# Fitting a minibinder to the helical surface of a PadR regulator

How can a small protein grip a surface where greasy side chains lie among charged and polar ones? Covering hydrocarbon is generally favorable, but stripping water from a charged group has a cost unless that group finds a new partner. Our target, a PadR family transcriptional regulator from the Terrabacteria group, poses this problem across a largely helical site, and we approach it with a 64-residue minibinder of three helices. All structures and binding outcomes here are computed, and only experiments could confirm them.

Target sequence: MSLKHAVLGFLSIAPMSGYDLRKHMEESVAHFWPADQAQIYRTLGHLAADGLVDVRTIPQEGKPDRREHSITEAGLAELDSWLAAPVEYVPSREVFLVRLFFVGRLGTDRVRAVLEERAAEARELAAVLEQTREASEQALAAAGITPTLEMRLRLATLANGLVHARAELDWAQDLLAELTD

Starting binder: RRRRRRRFSRRIREILEELAEQDISDDIRGAVEYLLKMLDDDDDGSSERAIYFALMLLLSLARR

This is the structural model for those sequences.
């Protein structure tokens, strides 16, 4: 899976400036697909060079011109082809687990600190994702909007993050309790 | 006191207001107004992720 298909996916929703695209990616998918600003802008340049994205300069009175990126028909075909392809399993690499595997040599105080830090991070992520899910569902409900399939799937990626964050928190707390026995 | 309307928050408001000006259904308009209220009530930016995620959902409907 590459950053280019994530970018094409967002541009299939609406044309966007590079700034707006970066913010949408940071606020919606960063918990499973982090990318920095330089990566995003470089990817937009490659997509434009390949004819998968068009760039239009929009004049703004009293402001710098806005560069708007729009997916092309070729870009949509590339996105659709990628979405239709079989999903390739790629094992994730977990830096934290490598550290946990070896940290015992530094003694129980450091082990406890590492697990407490992880639990705190998991707790914070779960709270953020829960608030995001609740606010989104409340906005749709307040407007009487029945979620579309696409909306349900995007909400499902939040739910997936919640399940993982909560499981991580529970696991870390259980291990901490075992260490204090 | 410190201003809570950062450049990012101003951009969110611009997008929501632009969306509200389009020929959108009353349902989508109601959701946009709900998000604008969330943005107005957000003193420290803590609701930012929630507002952006919901905005992304609404953008897919508005494109239709």
């Amino acid at each position: 899976m590459s950053l280019k298909h994530a970018v094409l996916g967002f541009l299939s929703i609406a044309p966007m400036s590079g700034y707006d695209l970066r913010k949408h990616m940071e606020e919606s998918v960063a918990h499973f697909w982090p990318a920095d600003q330089a990566q995003i802008y470089r990817t937009l340049g490659h997509l434009a060079a390949d004819g998968l994205v068009d760039v239009r300069t929009i004049p703004q009175e009293g402001k710098p011109d806005r560069r708007e990126h729009s997916i092309t028909e070729a870009g949509l075909a590339e996105l659709d082809s990628w979405l239709a392809a079989p999903v390739e399993y790629v094992p994730s690499r977990e830096v934290f687990l490598v550290r946990l595997f070896f940290v015992g040599r530094l003694g129980t105080d450091r082990v406890r600190a590492v697990l407490e830090e992880r639990a705190a991070e998991a707790r914070e992520l779960a709270a953020v994702l829960e608030q995001t899910r609740e606010a989104s569902e409340q906005a749709l409900a307040a407007a009487g909007i029945t979620p579309t399939l696409e909306m349900r799937l995007r909400l499902a990626t939040l739910a997936n993050g919640l399940v993982h964050a909560r499981a991580e928190l529970d696991w870390a707390q259980d291990l901490l309790a075992e260490l204090t026995d | 006191r410190r201003r809570r309307r950062r450049r990012f928050s101003r951009r969110i408001r611009e997008i929501l207001e632009e969306l509200a000006e389009q020929d959108i259904s009353d349902d989508i308009r109601g959701a946009v107004e709900y998000l604008l209220k969330m943005l107005d009530d957000d003193d420290d930016g803590s609701s930012e992720r929630a507002i952006y995620f919901a905005l992304m959902l609404l953008l897919s409907l508005a494109r239709r």

In the starting model, binder helix 3 lies against target residues including H24, E27, T132 and R154. Helix 2 meets the target stretch from A135 to I145, and helix 1 forms salt bridges with target D20 and K63. Every change is made in the binder, and each mutant is compared with its parent, the best design so far.

## The face of helix 3 and its surroundings

Q: Where does A31→N/S47→N/L57→D stand relative to the parent in binding the target?

A: Far behind, by prediction. Binder L57, on helix 3, rests against target M151, R154 and L155, while A31 on helix 2 and S47 in the loop only graze the target. The mutant cannot be placed reliably, so its contacts are unknown. Putting a charge where leucine was sheltered is a plausible cost, but we cannot separate the three changes.

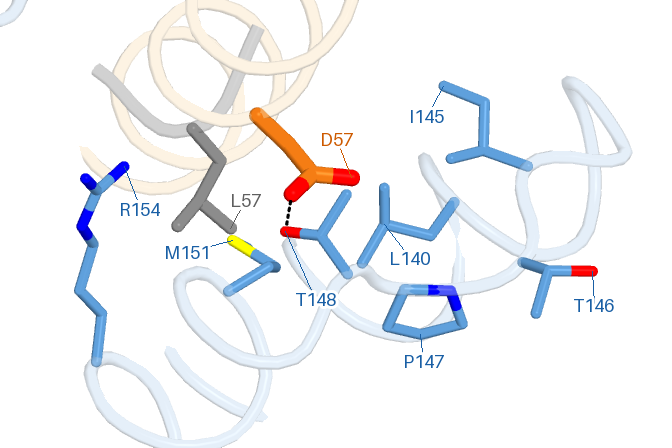
Binder L57→D near target M151 and R154, with the old side chain gray, the new one orange and target residues blue. Dashes in these pictures mark polar contacts in a single prediction; the discussion ignores those that don't recur across predictions.

Q: What is the likely effect of D27→W/A50→N/M56→Y?

A: Likely a large loss in binding. In the parent, D27 touches target I145, A50 skims the target helix around T132, and M56 nestles against target F10, I13 and R154. Every replacement is larger, so crowding is possible, though there is no dependable model of the mutant complex to show it.

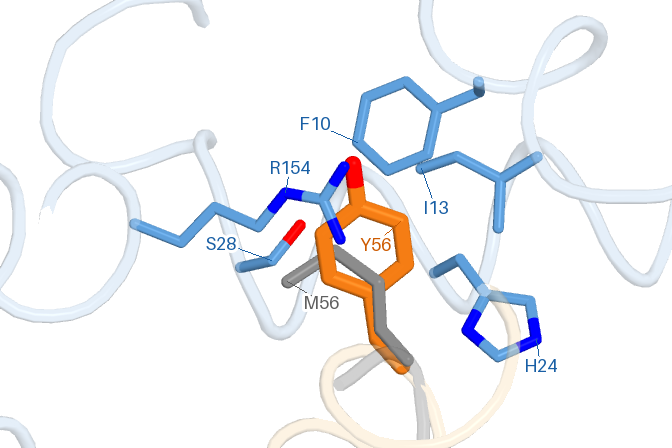
Binder M56→Y with target F10, I13 and R154.

Q: Is F8→Y/A50→V/F53→S likely to harm binding?

A: Yes, severe harm is predicted, and the binder's placement becomes uncertain. Its F8, on helix 1, has no consistent partner in the parent, and A50 makes only glancing contact. Binder F53, however, spans target S28, T132, R154 and L158. Losing that ring is the natural suspect, although this mutant does not isolate it.

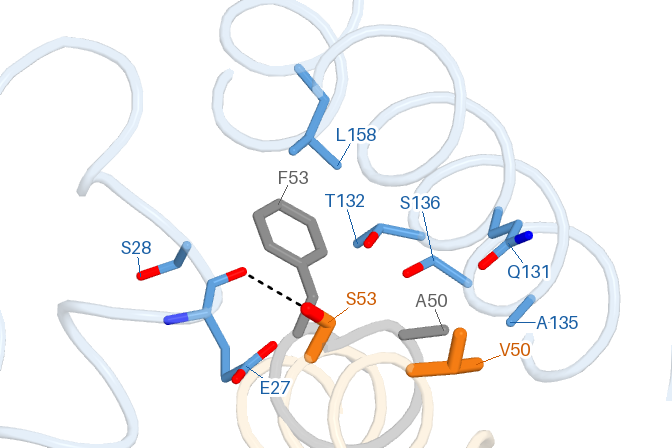
Binder F53→S and A50→V with target S28, T132 and L158.

Q: Is binding gained or reduced with F8→Y/G30→A/R49→V?

A: Neither; predicted binding is about the same. Binder Y8 reaches target K23, and A30 meets target A143. On helix 3, V49 still touches target E27 and V128 but lacks arginine's hydrogen bond to the E27 backbone. Binder S47 gains a hydrogen bond to target Q131. Small gains and losses may cancel.

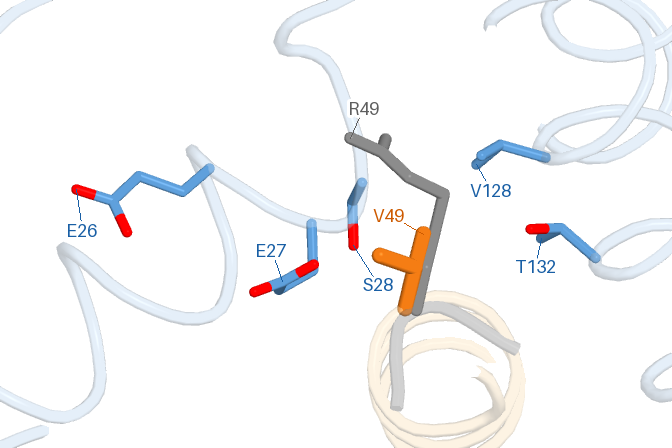
Binder R49→V with target E27 and V128.

Q: Would R49→A be worth keeping for binding purposes?

A: Not especially; computed binding hardly moves. Alanine stays against target E27 while giving up the backbone hydrogen bond and the contact with target V128. Arginine apparently adds little here, perhaps because water satisfies that backbone equally well.

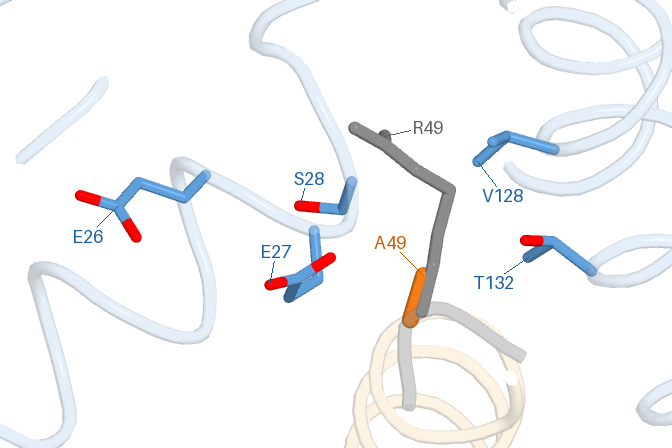
Binder R49→A with target E27 and V128.

Q: Where does L59→A stand against the parent?

A: Behind it in predicted binding, with no trustworthy bound arrangement. Binder L59, on helix 3, only brushes target I13 and H24, so the contacts do not explain the loss. The leucine might help support the binder's own fold.

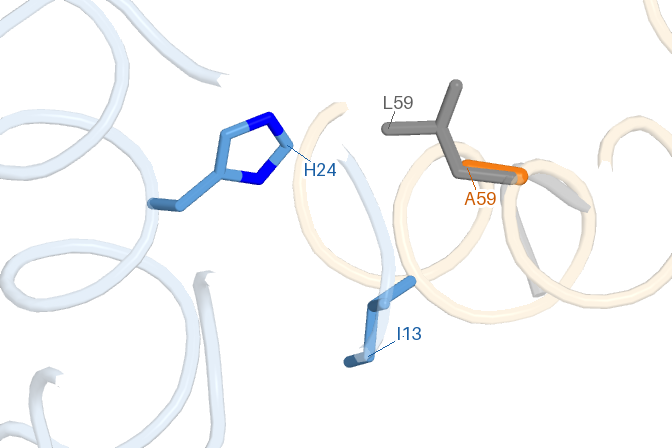
Binder L59→A with target I13 and H24.

Q: What effect should we expect from F53→R?

A: Likely a loss in binding. This time the phenylalanine alone is replaced, and the complex can no longer be modelled with confidence. Arginine is large too, so size seems insufficient. Its charge may be unwelcome beside target L158 and the positive R154.

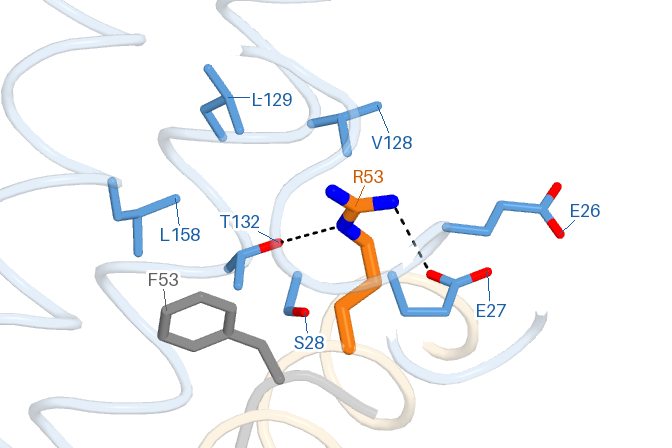
Binder F53→R with target S28, T132 and L158.

## Where helices 2 and 3 meet the target's alanines

Q: Is D27→N/R49→A/A54→I likely to be harmful?

A: No, it is predicted to help, and it replaces the starting design as parent. Binder A54, on helix 3, touched only target S136, whereas isoleucine also reaches target A135 and A139. Binder N27 stays against target I145 and adds a hydrogen bond to the backbone of target A143. Some contacts disappear, including that of binder M38 with target A135. Since R49→A alone was neutral, the gain probably comes from the fuller hydrophobic fit, the amide's hydrogen bond, or both.

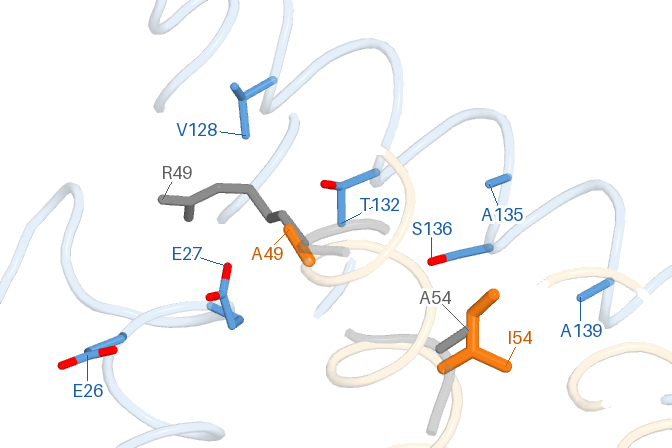
Binder R49→A and A54→I with target E27, A135, S136 and A139.

Q: Does F53→N gain binding or reduce it?

A: It sharply reduces predicted binding and leaves the placement unresolved. In this parent the ring lies among target S28, T132, R154, L155 and L158. A short polar amide probably cannot fill that space. With the serine and arginine mutants, this suggests a need for both bulk and hydrophobic character.

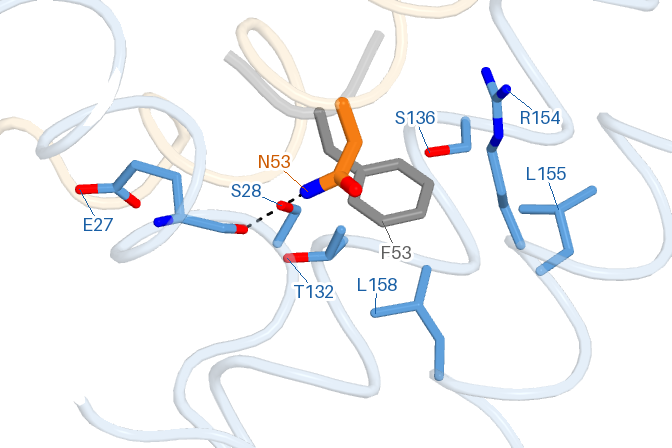
Binder F53→N with target S28, T132, R154, L155 and L158.

Q: If G30→A were adopted, would it be worth keeping?

A: Yes, modelled binding improves, and this mutant becomes the parent. Glycine on helix 2 scarcely reached target A143, and the added methyl group now sits against it. Alanine also favors a helix more than glycine does. Either effect could contribute, but context seems to matter, since the same change brought no net gain alongside F8→Y and R49→V.

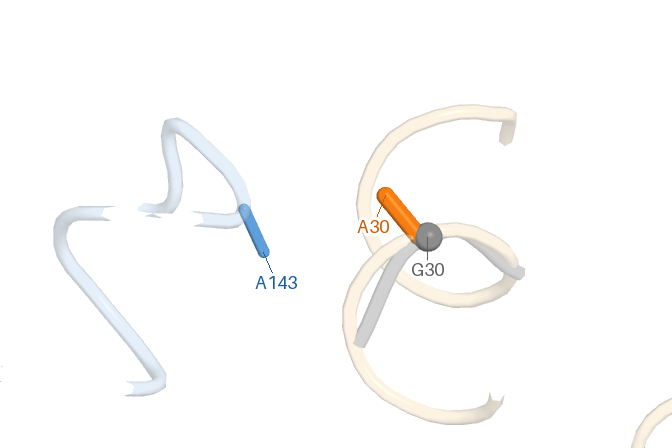
Binder G30→A with target A143.

## The start of helix 3

Q: How does A50→P compare with the parent?

A: It falls behind in predicted binding. Proline presses on target T132 and A135, which alanine only skimmed, and binder Y52 gains a hydrogen bond to target D20. Meanwhile binder A49 and R63 lose their packing against target E27 and A14, respectively. Proline's rigid ring may shift the helix, at a cost the new contacts do not repay in this parent.

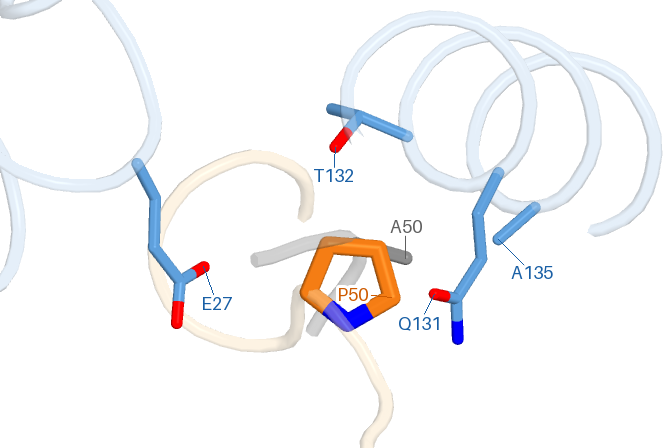
Binder A50→P with target Q131, T132 and A135.

Q: What is A30→S/M38→F/E48→L likely to do?

A: A large loss in binding is expected. On helix 2, S30 still meets target A143, and F38 is as marginal at target A135 as methionine was. On helix 3, leucine removes glutamate's repulsion with target E27 but also its salt bridge to target K23. Binder R63 loses its hold on target I13 and A14 as well. The salt bridge may matter, but no single change can take the blame.

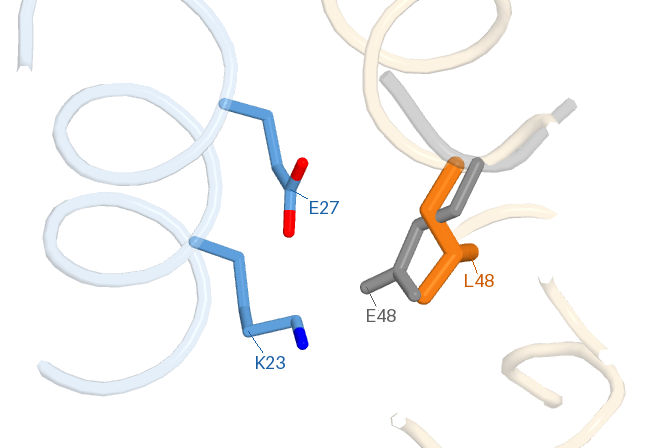
Binder E48→L with target K23 and E27.

## The patches around target I145 and I13

Q: Is N27→H likely to hurt binding?

A: No, it is likely neutral. Histidine gives up the hydrogen bond to the backbone of target A143 and lies against target G144 as well as I145. The ring's broader contact with this loop may make up for the bond.

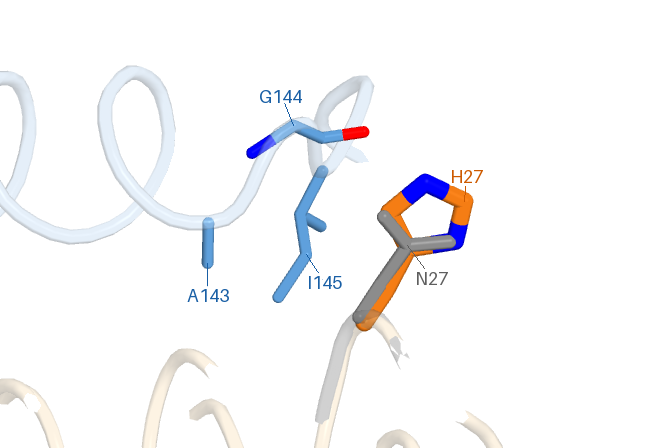
Binder N27→H with target A143, G144 and I145.

Q: Is binding gained or reduced with M56→I?

A: Neither, according to the prediction. Both side chains reach from helix 3 to target F10 and I13, while isoleucine trades target S28 and R154 for H24. This patch seems to accept more than one hydrophobic shape.

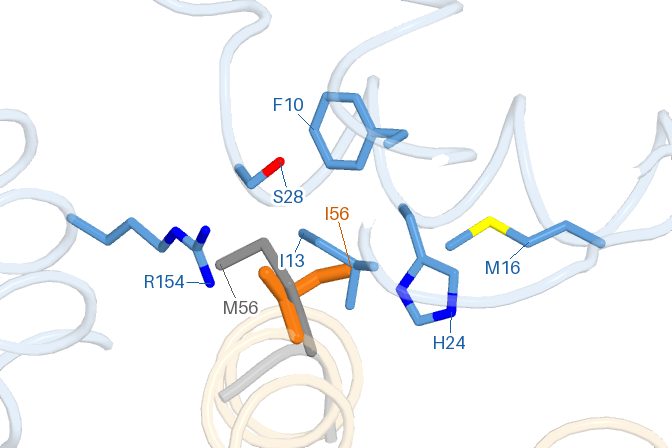
Binder M56→I with target F10, I13, H24 and R154.

Q: Would I28→S/A30→W/L57→E be worth adopting?

A: Not especially; predicted binding is much the same. Binder S28 and W30 make no lasting contact, where their predecessors grazed target I145 and met target A143, respectively. Binder E57 remains against target M151 and forms hydrogen bonds with target T148, including its backbone. So a charge can be tolerated at position 57. Glutamate's extra length may let it find partners that aspartate could not, although both were tried amid other changes.

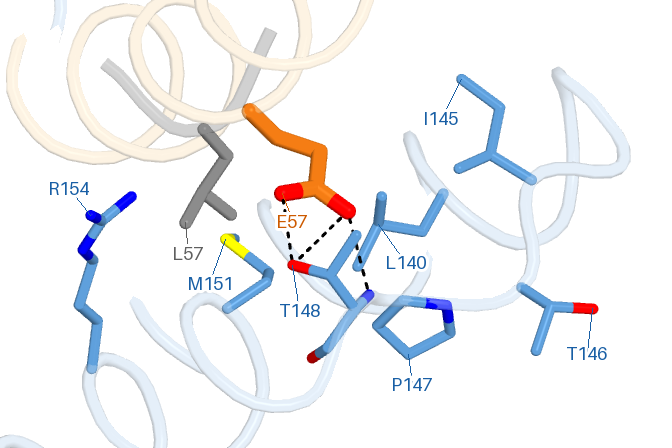
Binder L57→E with target T148, M151 and R154.

Q: Where does A31→L stand relative to the parent?

A: Ahead in predicted binding, so it becomes the new parent. Alanine on helix 2 hardly reached target A143 and I145, whereas leucine settles against both and against target A139. Binder R63 loses contacts with target I13 and A14, but covering this nonpolar patch apparently outweighs that. The target's small alanines plausibly leave room for a larger partner.

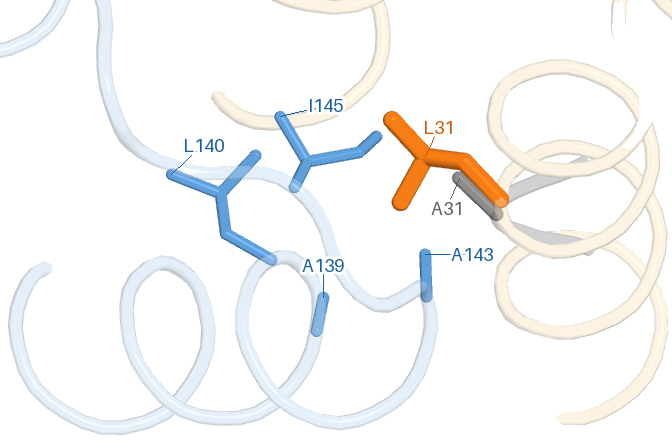
Binder A31→L with target A139, A143 and I145.

## The polar edges

Q: Is S47→Q/A50→P/S60→E likely to be harmful?

A: No, it is predicted to be neutral. The binder's loop residue 47 loses its hydrogen bond to target Q131, while P50 lies against target Q131, T132 and A135. On helix 3, E60 replaces serine's hydrogen bond to target R154 with a salt bridge, but also approaches the negative target E150. The bridge might offset a cost from proline, though the parent has changed since proline was tried alone.

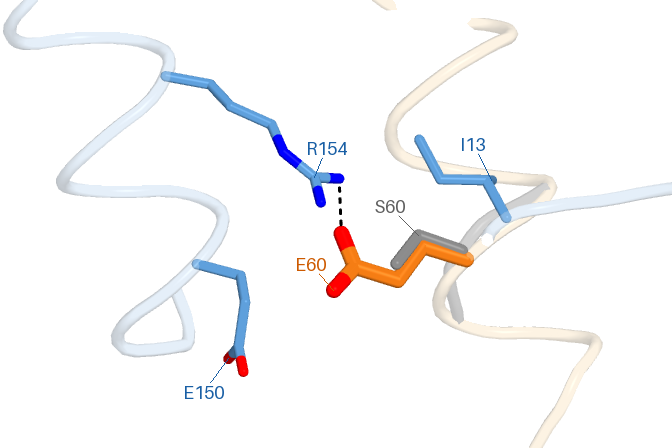
Binder S60→E with target E150 and R154.

Q: Does S47→Q by itself gain binding or reduce it?

A: Neither; computed binding stays about level. Glutamine only brushes target Q131 and A135, so serine's hydrogen bond to Q131 seems dispensable, as is common where water can take a partner's place.

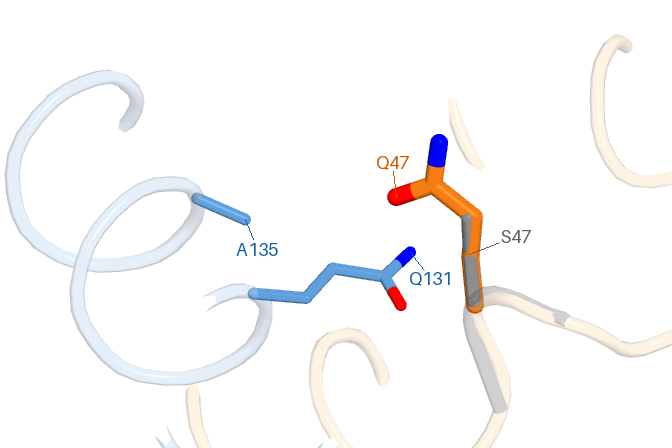
Binder S47→Q with target Q131 and A135.

## The whole interface

The best design carries D27→N/G30→A/A31→L/R49→A/A54→I. It is predicted to bind far better than the start, and its interface is modelled with confidence.

Final binder: RRRRRRRFSRRIREILEELAEQDISDNIRALVEYLLKMLDDDDDGSSEAAIYFILMLLLSLARR

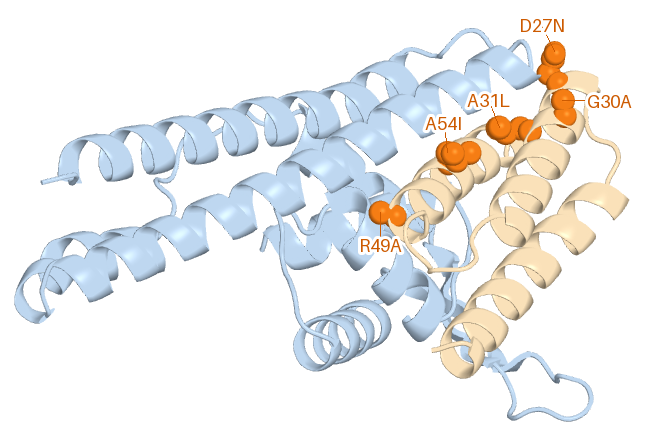
The final complex, with the target pale blue, the binder pale orange and side chains that differ from the start shown as orange spheres.

The predictions favor a hydrophobic face on binder helix 3, centered on a bulky nonpolar residue at 53, where phenylalanine lies between target T132, L155 and L158. Around it, methionine or isoleucine at binder 56 covers target F10 and I13, and binder L57 meets target M151, although glutamate is tolerated there in one combination.

They also favor nonpolar side chains that fill the space over the target's alanines and I145. Binder A30 and L31 each help as single changes, while I54 and the hydrogen-bonding N27 are supported only as part of a group. At the edges, binder R11, E14 and E48 pair with target D20, K63 and K23, though none was tested alone, and binder positions 27, 47 and 49 can give up a hydrogen bond at little predicted cost.

What the predictions discourage is a polar or charged residue at binder 53, trimming L59 to alanine, and introducing proline at 50 on its own. On this surface, they reward a close nonpolar fit more consistently than an extra hydrogen bond.